Engineer: The starting design is a nanobody against a DUF370 domain-containing protein from Paenisporosarcina. How does it sit?

Target: MYVVIGKLVVVKYSEILTILDFREIKDEKERDEWLQKSQTQSLVEKPRVKSLVVTPLLTYASPLSPQNIVKKINLISGSIPFK

Starting nanobody: QVQLQESGGGLVQAGGSLRLSCAASERISDRYSMGWFRQGPGKEREFAAAINAGGDLTYYADSVKGRFTISRDNDKNTVYLQMNSLKPDDTAVYYCAAARAFKSTIILGKPFYAYWGQGTQVTVSS

Co-folded model of the target and the binder:
């Protein structure tokens, strides 16, 4: 039920609302606004942030990409072959 | 703005399969993260599956993982939900939803979806 999203920080993956790809946010003002929000917990420094993991209570600035986070969740839940 | 129309619901025996379709009124490739939600009797609308705007990242609720597959056909602006090994607990109204998003971003949370279809009923008999 929990996934590690960097620096030994875990989230309950059923609570994830969105996984934003921080590398696709090009506007520096917007990037800073995300990181400076009071509910944002930065796990790494700005240059290392790859994703924003948004939950109801906190947003985590994570060094993992959205793809890597979803892959980790799939491994935890026991990826079952479709057939 | 974008309008969504689900189809393909119906009555099916447990263990059976259905494929739901969601037609979009405009291009969804690289513009919208798409999702399927469902609402069973007396329950809240819950997340089932999502596909990012780029089409290369999919995510499933634990209750449907391994049985449901979300996919899309960009030429037809249509998103699909292939539902296999259906159980009575899968009985619900299924909703297609869309959220504006960057290509690689995936949207999972109901409040982030601004556009919704009218829903299609899926009934799984025992």
């Amino acid at each position: 039920m929990y996934v590690v999203i960097g620096k030994l920080v875990v989230v309950k993956y059923s609570e994830i609302l969105t996984i934003l790809d921080f590398r696709e946010i090009k506007d520096e003002k917007e990037r800073d606004e995300w990181l400076q929000k009071s509910q944002t917990q930065s796990l790494v420094e700005k240059p290392r942030v790859k994703s924003l993991v948004v939950t109801p209570l906190l947003t985590y600035a994570s060094p993992l990409s959205p793809q890597n986070i979803v892959k980790k969740i799939n491994l935890i839940s026991g990826s079952i072959p479709f057939k | 703005q974008v309008q969504l129309q689900e189809s393909g619901g119906g009555l099916v025996q447990a263990g059976g399969s259905l494929r739901l379709s969601c037609a979009a009124s405009e291009r969804i490739s690289d513009r919208y993260s798409m999702g399927w939600f469902r609402q069973g009797p007396g329950k809240e609308r819950e997340f089932a599956a999502a596909i990012n705007a780029g089409g290369d990242l999919t995510y499933y609720a634990d209750s449907v993982k391994g049985r449901f597959t979300i996919s899309r056909d960009n030429d037809k602006n249509t998103v699909y939900l292939q539902m296999n090994s259906l159980k009575p607990d899968d009985t619900a109204v299924y909703y297609c939803a869309a959220a504006r998003a960057f290509k690689s971003t995936i949207i999972l949370g109901k409040p982030f979806y601004a556009y919704w279809g009218q829903g299609t009923q899926v009934t799984v008999s025992s």

Analyst: Its CDR3 runs along a target strand, with Ile106, Leu108 and Gly109 making backbone hydrogen bonds to target residues Leu17 to Ile19. In CDR2, Leu57 and Tyr59 cover a target helix from Pro66 to Ile73. Numbering is sequential along each chain. All structures and outcomes here are computed, not measured.

Engineer: What about S104G/L108I? Ser104 rests on target Asp21 and hydrogen-bonds to Glu24, while Leu108 packs against target Ile16 and Leu17.

Analyst: Predicted binding is essentially unchanged, so the start remains the working design. Both positions lose side-chain contacts but keep their backbone hydrogen bonds, which may matter more.

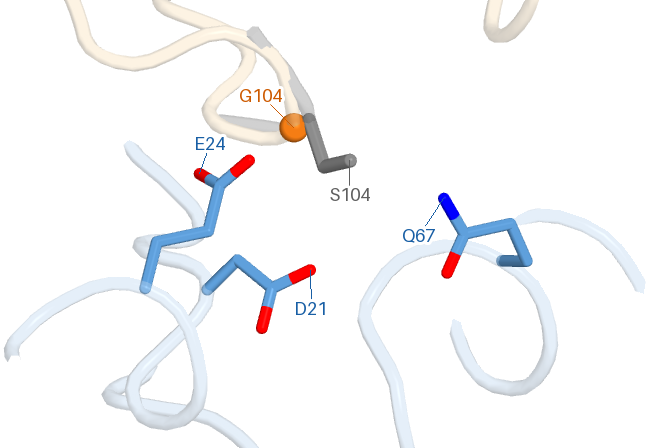
S104G near target Asp21 and Glu24, with the old side chain gray, the new one orange and target residues blue. These views use one predicted model apiece and draw its polar contacts as dashes; the text counts only contacts that most of the models share.

Engineer: And I106V/I107F? Ile106 pairs with the target strand and packs on its Ile19; Ile107 grazes target Leu17 and Thr18.

Analyst: That is predicted to weaken binding greatly, leaving no reliable pose. Shortening one side chain and enlarging its neighbor may upset the strand pairing.

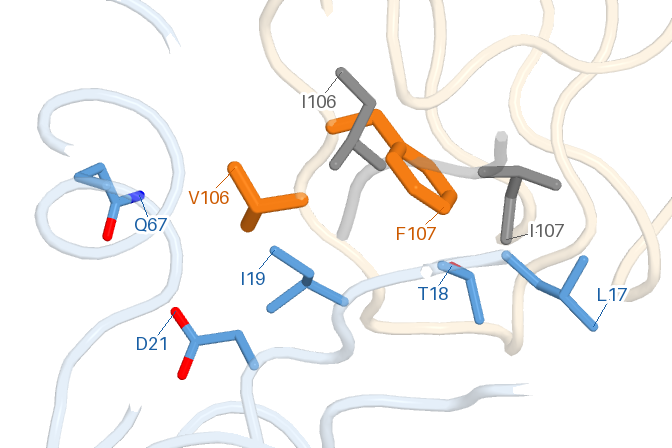
I106V/I107F beside target Leu17, Thr18 and Ile19.

Engineer: Take F102K/K103R/S104G/L108F. Phe102 leans on target Glu24 and Lys103 brushes it; Ser104 and Leu108 sit as before.

Analyst: This mutant is predicted to strengthen binding greatly and becomes the working design. Lys102 packs on target Glu24, Gly104 keeps its backbone bond there, and Phe108 reaches target Ile16 and Ile19, though some contacts elsewhere disappear. Added positive charge plausibly suits the acidic patch, but no change is isolated.

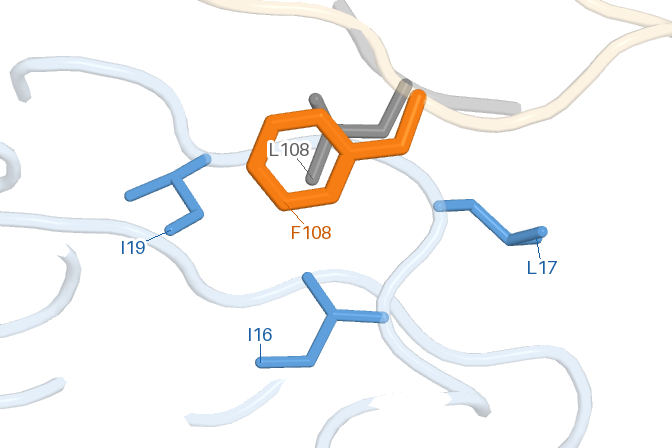
L108F against target Ile16, Leu17 and Ile19.

Engineer: How does T58E/F112L fare? Thr58 skims target Val70, and Phe112 lies on target Leu17 and Thr18.

Analyst: The pair is predicted to strengthen binding, and both changes carry forward. Glu58 and Leu112 touch the same target residues as their predecessors, so the contacts don't explain the gain.

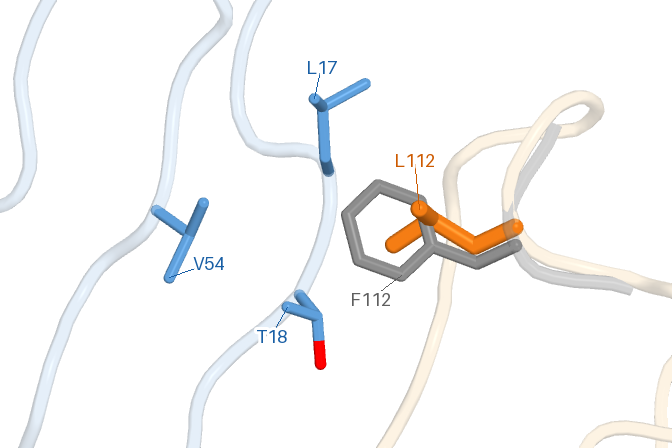
F112L near target Leu17, Thr18 and Val54.

Engineer: Consider D56H/L57P/R103I/I107T. Leu57 covers target Pro66, Gln67 and Val70. Asp56, Arg103 and Ile107 lightly touch target Gln67, Glu24 and the strand, respectively.

Analyst: Binding is predicted to weaken sharply, and no dependable pose emerges. Losing leucine's cover of the helix is one plausible cause among several.

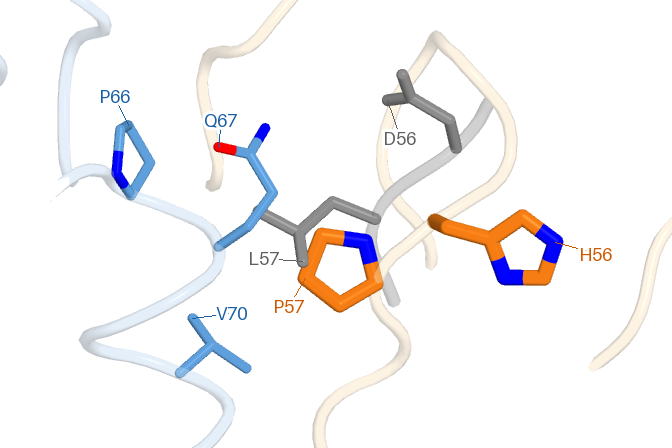
L57P and D56H by target Pro66, Gln67 and Val70.

Engineer: What of L57G/T105I? Leu57 sits on that helix, and Thr105 lies loosely along target Thr18 to Asp21 and Glu24.

Analyst: These changes are predicted to weaken binding severely, with no trustworthy pose. Glycine has no side chain to cover the helix, and isoleucine lacks threonine's hydroxyl; either could contribute.

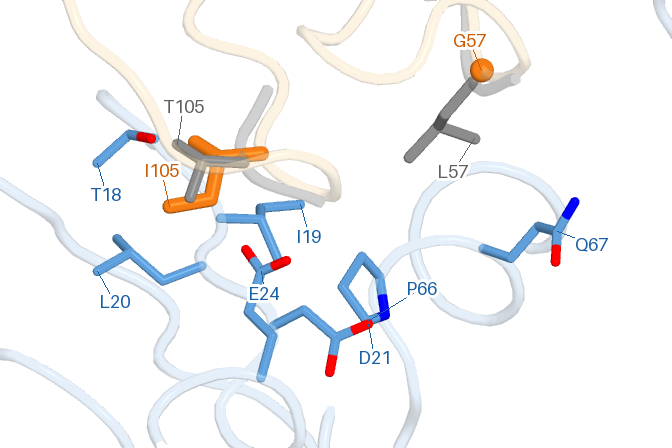
T105I and L57G, laid onto the earlier design's pose, near target Leu20, Asp21, Pro66 and Gln67.

Engineer: And T105P/G109M? Thr105 lines the strand, while Gly109 bonds backbone to backbone with target Leu17.

Analyst: They are predicted to weaken binding drastically, and the pose becomes uncertain. Proline restricts the backbone and replacing glycine adds bulk, so either might distort the loop.

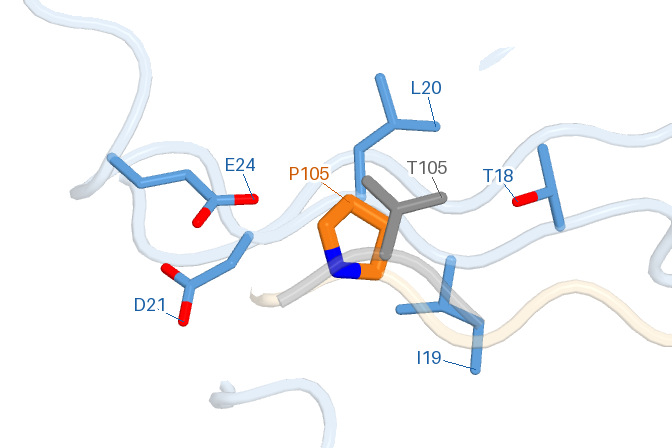
T105P, laid onto the earlier design's pose, along target Thr18 to Asp21 and Glu24.

Engineer: Suppose S33A/E58T/K102F/G104S. Ser33 has no steady contact and Glu58 grazes target Val70. Lys102 and Gly104 meet target Glu24, and Lys102 now forms a salt bridge with target Glu30.

Analyst: The set is predicted to weaken binding. Ser104 regains its side-chain contacts and Phe102 packs on target Glu24 and Ile25, but the salt bridge goes. Charge may be worth more here than extra packing.

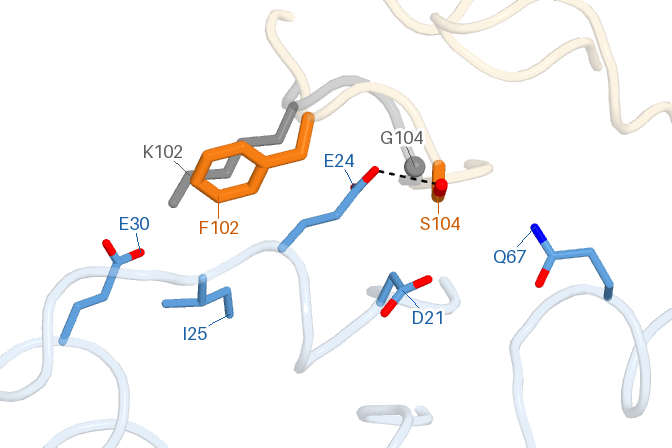
G104S and K102F among target Asp21, Glu24, Ile25 and Glu30.

Engineer: What happens with Y59F/G109L? Tyr59 rests on target Ile73, and Gly109 pairs with target Leu17.

Analyst: It is predicted to weaken binding heavily, without a credible pose. Phenylalanine only removes a hydroxyl, so crowding at 109 seems the likelier cause.

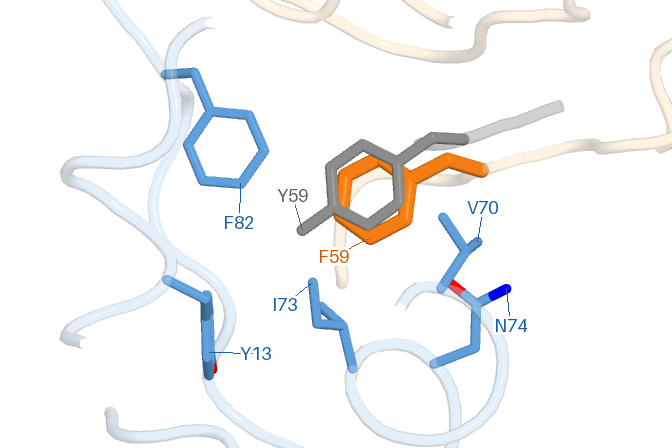
Y59F near target Tyr13, Val70 and Ile73.

Engineer: How about T105V/L112D? Thr105 skirts the strand, and Leu112 packs on target Leu17 and Thr18.

Analyst: This too is predicted to weaken binding greatly, with no settled pose. Valine keeps threonine's shape without its hydroxyl, while aspartate puts charge beside a hydrophobic target residue. Both could be costly.

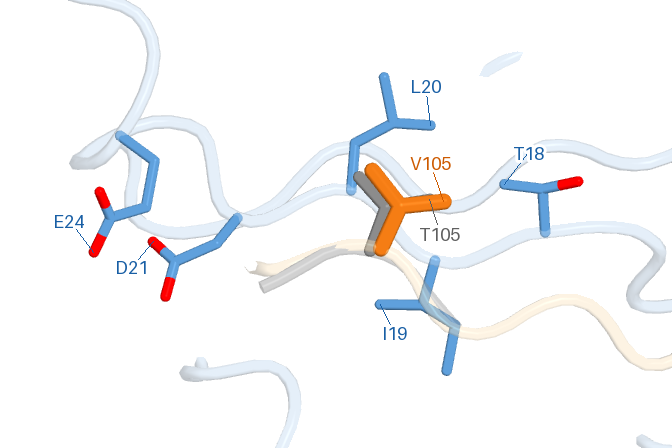
T105V alongside target Thr18 to Asp21 and Glu24.

Engineer: Then D56E/L57W/I107L/L112I? Asp56 and Leu57 face the target helix around Gln67; Ile107 brushes target Leu17 and Thr18, where Leu112 packs.

Analyst: Together they are predicted to weaken binding steeply, and no convincing pose remains. Tryptophan may be too large for the helix surface, though the subtler swaps could also matter.

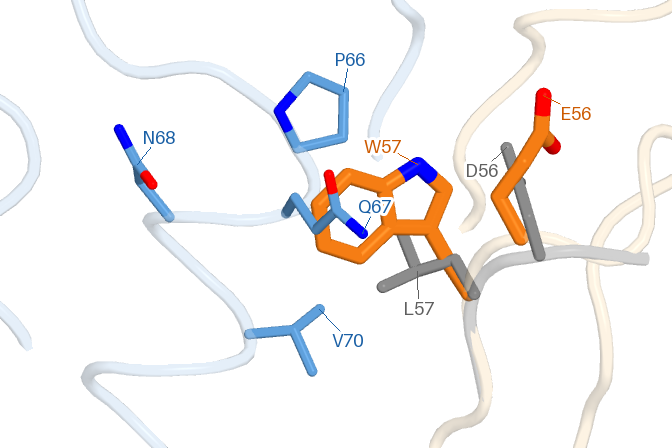
L57W and D56E, laid onto the earlier design's pose, near target Pro66, Gln67 and Val70.

Engineer: What about Y59F/G104D/F108M/L112D? In that order, the old residues touch target Ile73, Glu24, Ile16 through Ile19, and Leu17 with Thr18.

Analyst: The combination is predicted to weaken binding. Met108 spreads along the strand and Asp112 hydrogen-bonds to target Thr18, but Asp104 sits near target Asp21 and Glu24, probably repelling them. Lys102 loses its salt bridge and Ile106 a hydrogen bond. Since the pose survives Y59F and L112D here, suspicion for the earlier failures shifts toward G109L and T105V.

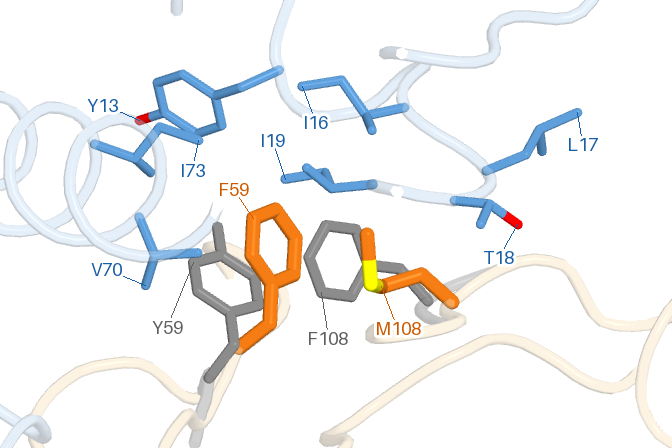
F108M and Y59F near target Ile16, Ile19 and Ile73.

Engineer: And S33A/F108L? Ser33 makes no lasting contact, while Phe108 packs against target Ile16 and Ile19.

Analyst: These are predicted to strengthen binding, giving a new working design. Leu108 keeps target Ile16 and the backbone bond to Leu17; Tyr59 gains target Val70, and Lys102 gains target Ile25. The smaller side chain may let the binder settle, though Ala33 could help indirectly.

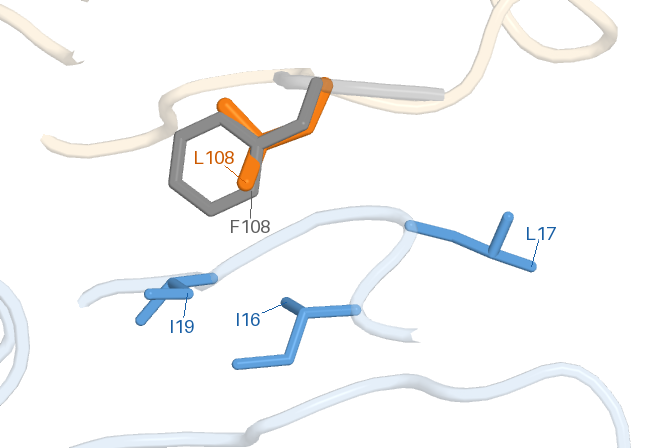
F108L beside target Ile16, Leu17 and Ile19.

Engineer: Consider D56E/Y59W/R103E/I107L. Tyr59 covers target Val70 and Ile73. Asp56, Arg103 and Ile107 only graze target Gln67, Glu24 and the strand.

Analyst: Binding is predicted to weaken greatly. Trp59 additionally reaches target Tyr13 and Ile19, but Leu57 loses target Val70 and Lys65 its hydrogen bond to target Asn74. Glu103 makes a backbone bond to target Glu24, yet its charge probably suits that patch poorly.

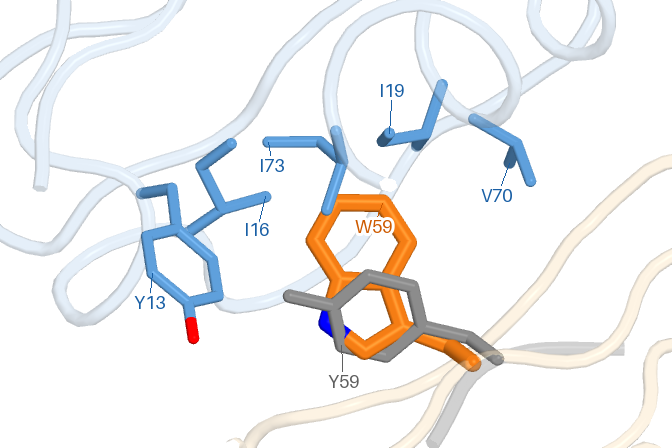
Y59W among target Tyr13, Ile19, Val70 and Ile73.

Engineer: What does E58T/R103K/T105I/L108F do? Glu58 skims target Val70 and Lys83, Arg103 brushes target Glu24, Thr105 lines the strand, and Leu108 packs on target Ile16.

Analyst: It is predicted to weaken binding by a wide margin. Lys103, Ile105 and Phe108 add packing on target Glu24, Leu20 and Ile19, respectively, but Lys102 loses its packing on target Glu24 and Ile25. The loop may have shifted unfavorably.

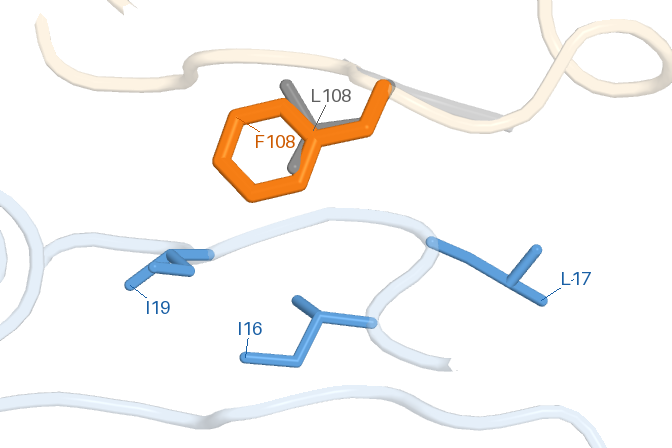
L108F next to target Ile16, Leu17 and Ile19.

Engineer: And E58D/Y59H/G104N/L112W? Glu58 and Tyr59 face target Val70, Gly104 bonds to target Glu24, and Leu112 rests on target Leu17 and Thr18.

Analyst: This mutant is predicted to weaken binding considerably. Asn104 hydrogen-bonds to target Asp21 and Trp112 reaches target Val54, but His59 loses target Val70 and Lys102 loses target Ile25. Those losses may outweigh the additions, though they hardly explain so large a drop.

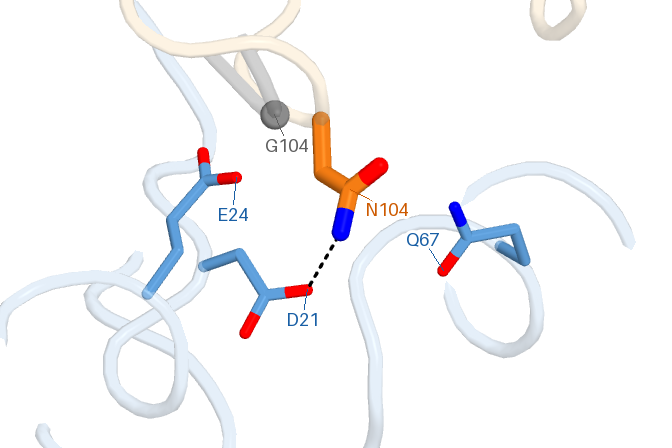
G104N near target Asp21 and Glu24.

Engineer: How about R103W/L112T? Arg103 just reaches target Glu24, and Leu112 covers target Leu17 and Thr18.

Analyst: The two are predicted to weaken binding. Trp103 packs and hydrogen-bonds with target Glu24, but Thr112 makes only faint contact, and Ile106 trades its bond to target Thr18 for packing on Ile19. Lost positive charge or thinner hydrophobic cover could be responsible.

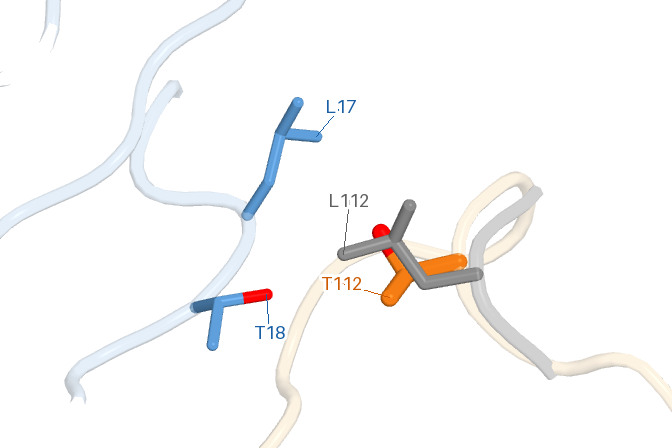
L112T by target Leu17 and Thr18.

Engineer: What about L57W/Y59W/T105Y/G109E? Leu57 and Tyr59 cover the target helix, Thr105 skirts the strand, and Gly109 pairs with target Leu17.

Analyst: They are predicted to weaken binding profoundly, with no reliable pose. Every replacement is larger, so crowding is a reasonable guess.

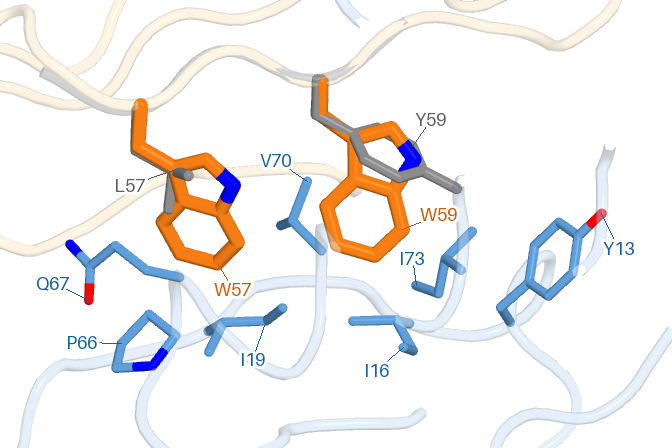
L57W and Y59W, laid onto the earlier design's pose, near target Pro66, Gln67, Val70 and Ile73.

Engineer: Which design comes out best overall?

Analyst: The working design, carrying S33A/T58E/F102K/K103R/S104G/F112L. It has a confidently modelled interface and is predicted to bind far more strongly than the start.

Final nanobody: QVQLQESGGGLVQAGGSLRLSCAASERISDRYAMGWFRQGPGKEREFAAAINAGGDLEYYADSVKGRFTISRDNDKNTVYLQMNSLKPDDTAVYYCAAARAKRGTIILGKPLYAYWGQGTQVTVSS

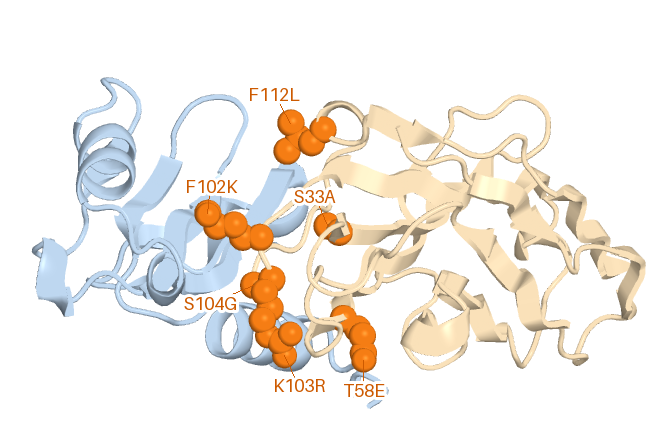
The whole final complex, target pale blue and binder pale orange, with side chains that differ from the start as orange spheres.

Engineer: So what does this target want from a binder?

Analyst: The predictions favor a CDR3 paired with the target strand through the backbones of Ile106, Leu108 and Gly109, with leucines at 108 and 112 covering target Ile16, Leu17 and Thr18. Near the target's acidic Asp21, Glu24 and Glu30, they favor positive residues at 102 and 103 and glycine at 104. On the helix, they favor Leu57 and Tyr59 for hydrophobic packing, with Glu58 alongside. Framework Asp62 hydrogen-bonds to target Tyr13, and Lys65 to target Asn74 and Ser77.

They disfavor acidic residues at 103 or 104, polar ones at 112, and tryptophan against the helix. Every mutant replacing Leu57, Thr105, Ile107 or Gly109 is predicted to bind far more weakly, although always with other changes present. Extra contacts alone are a poor guide to predicted binding.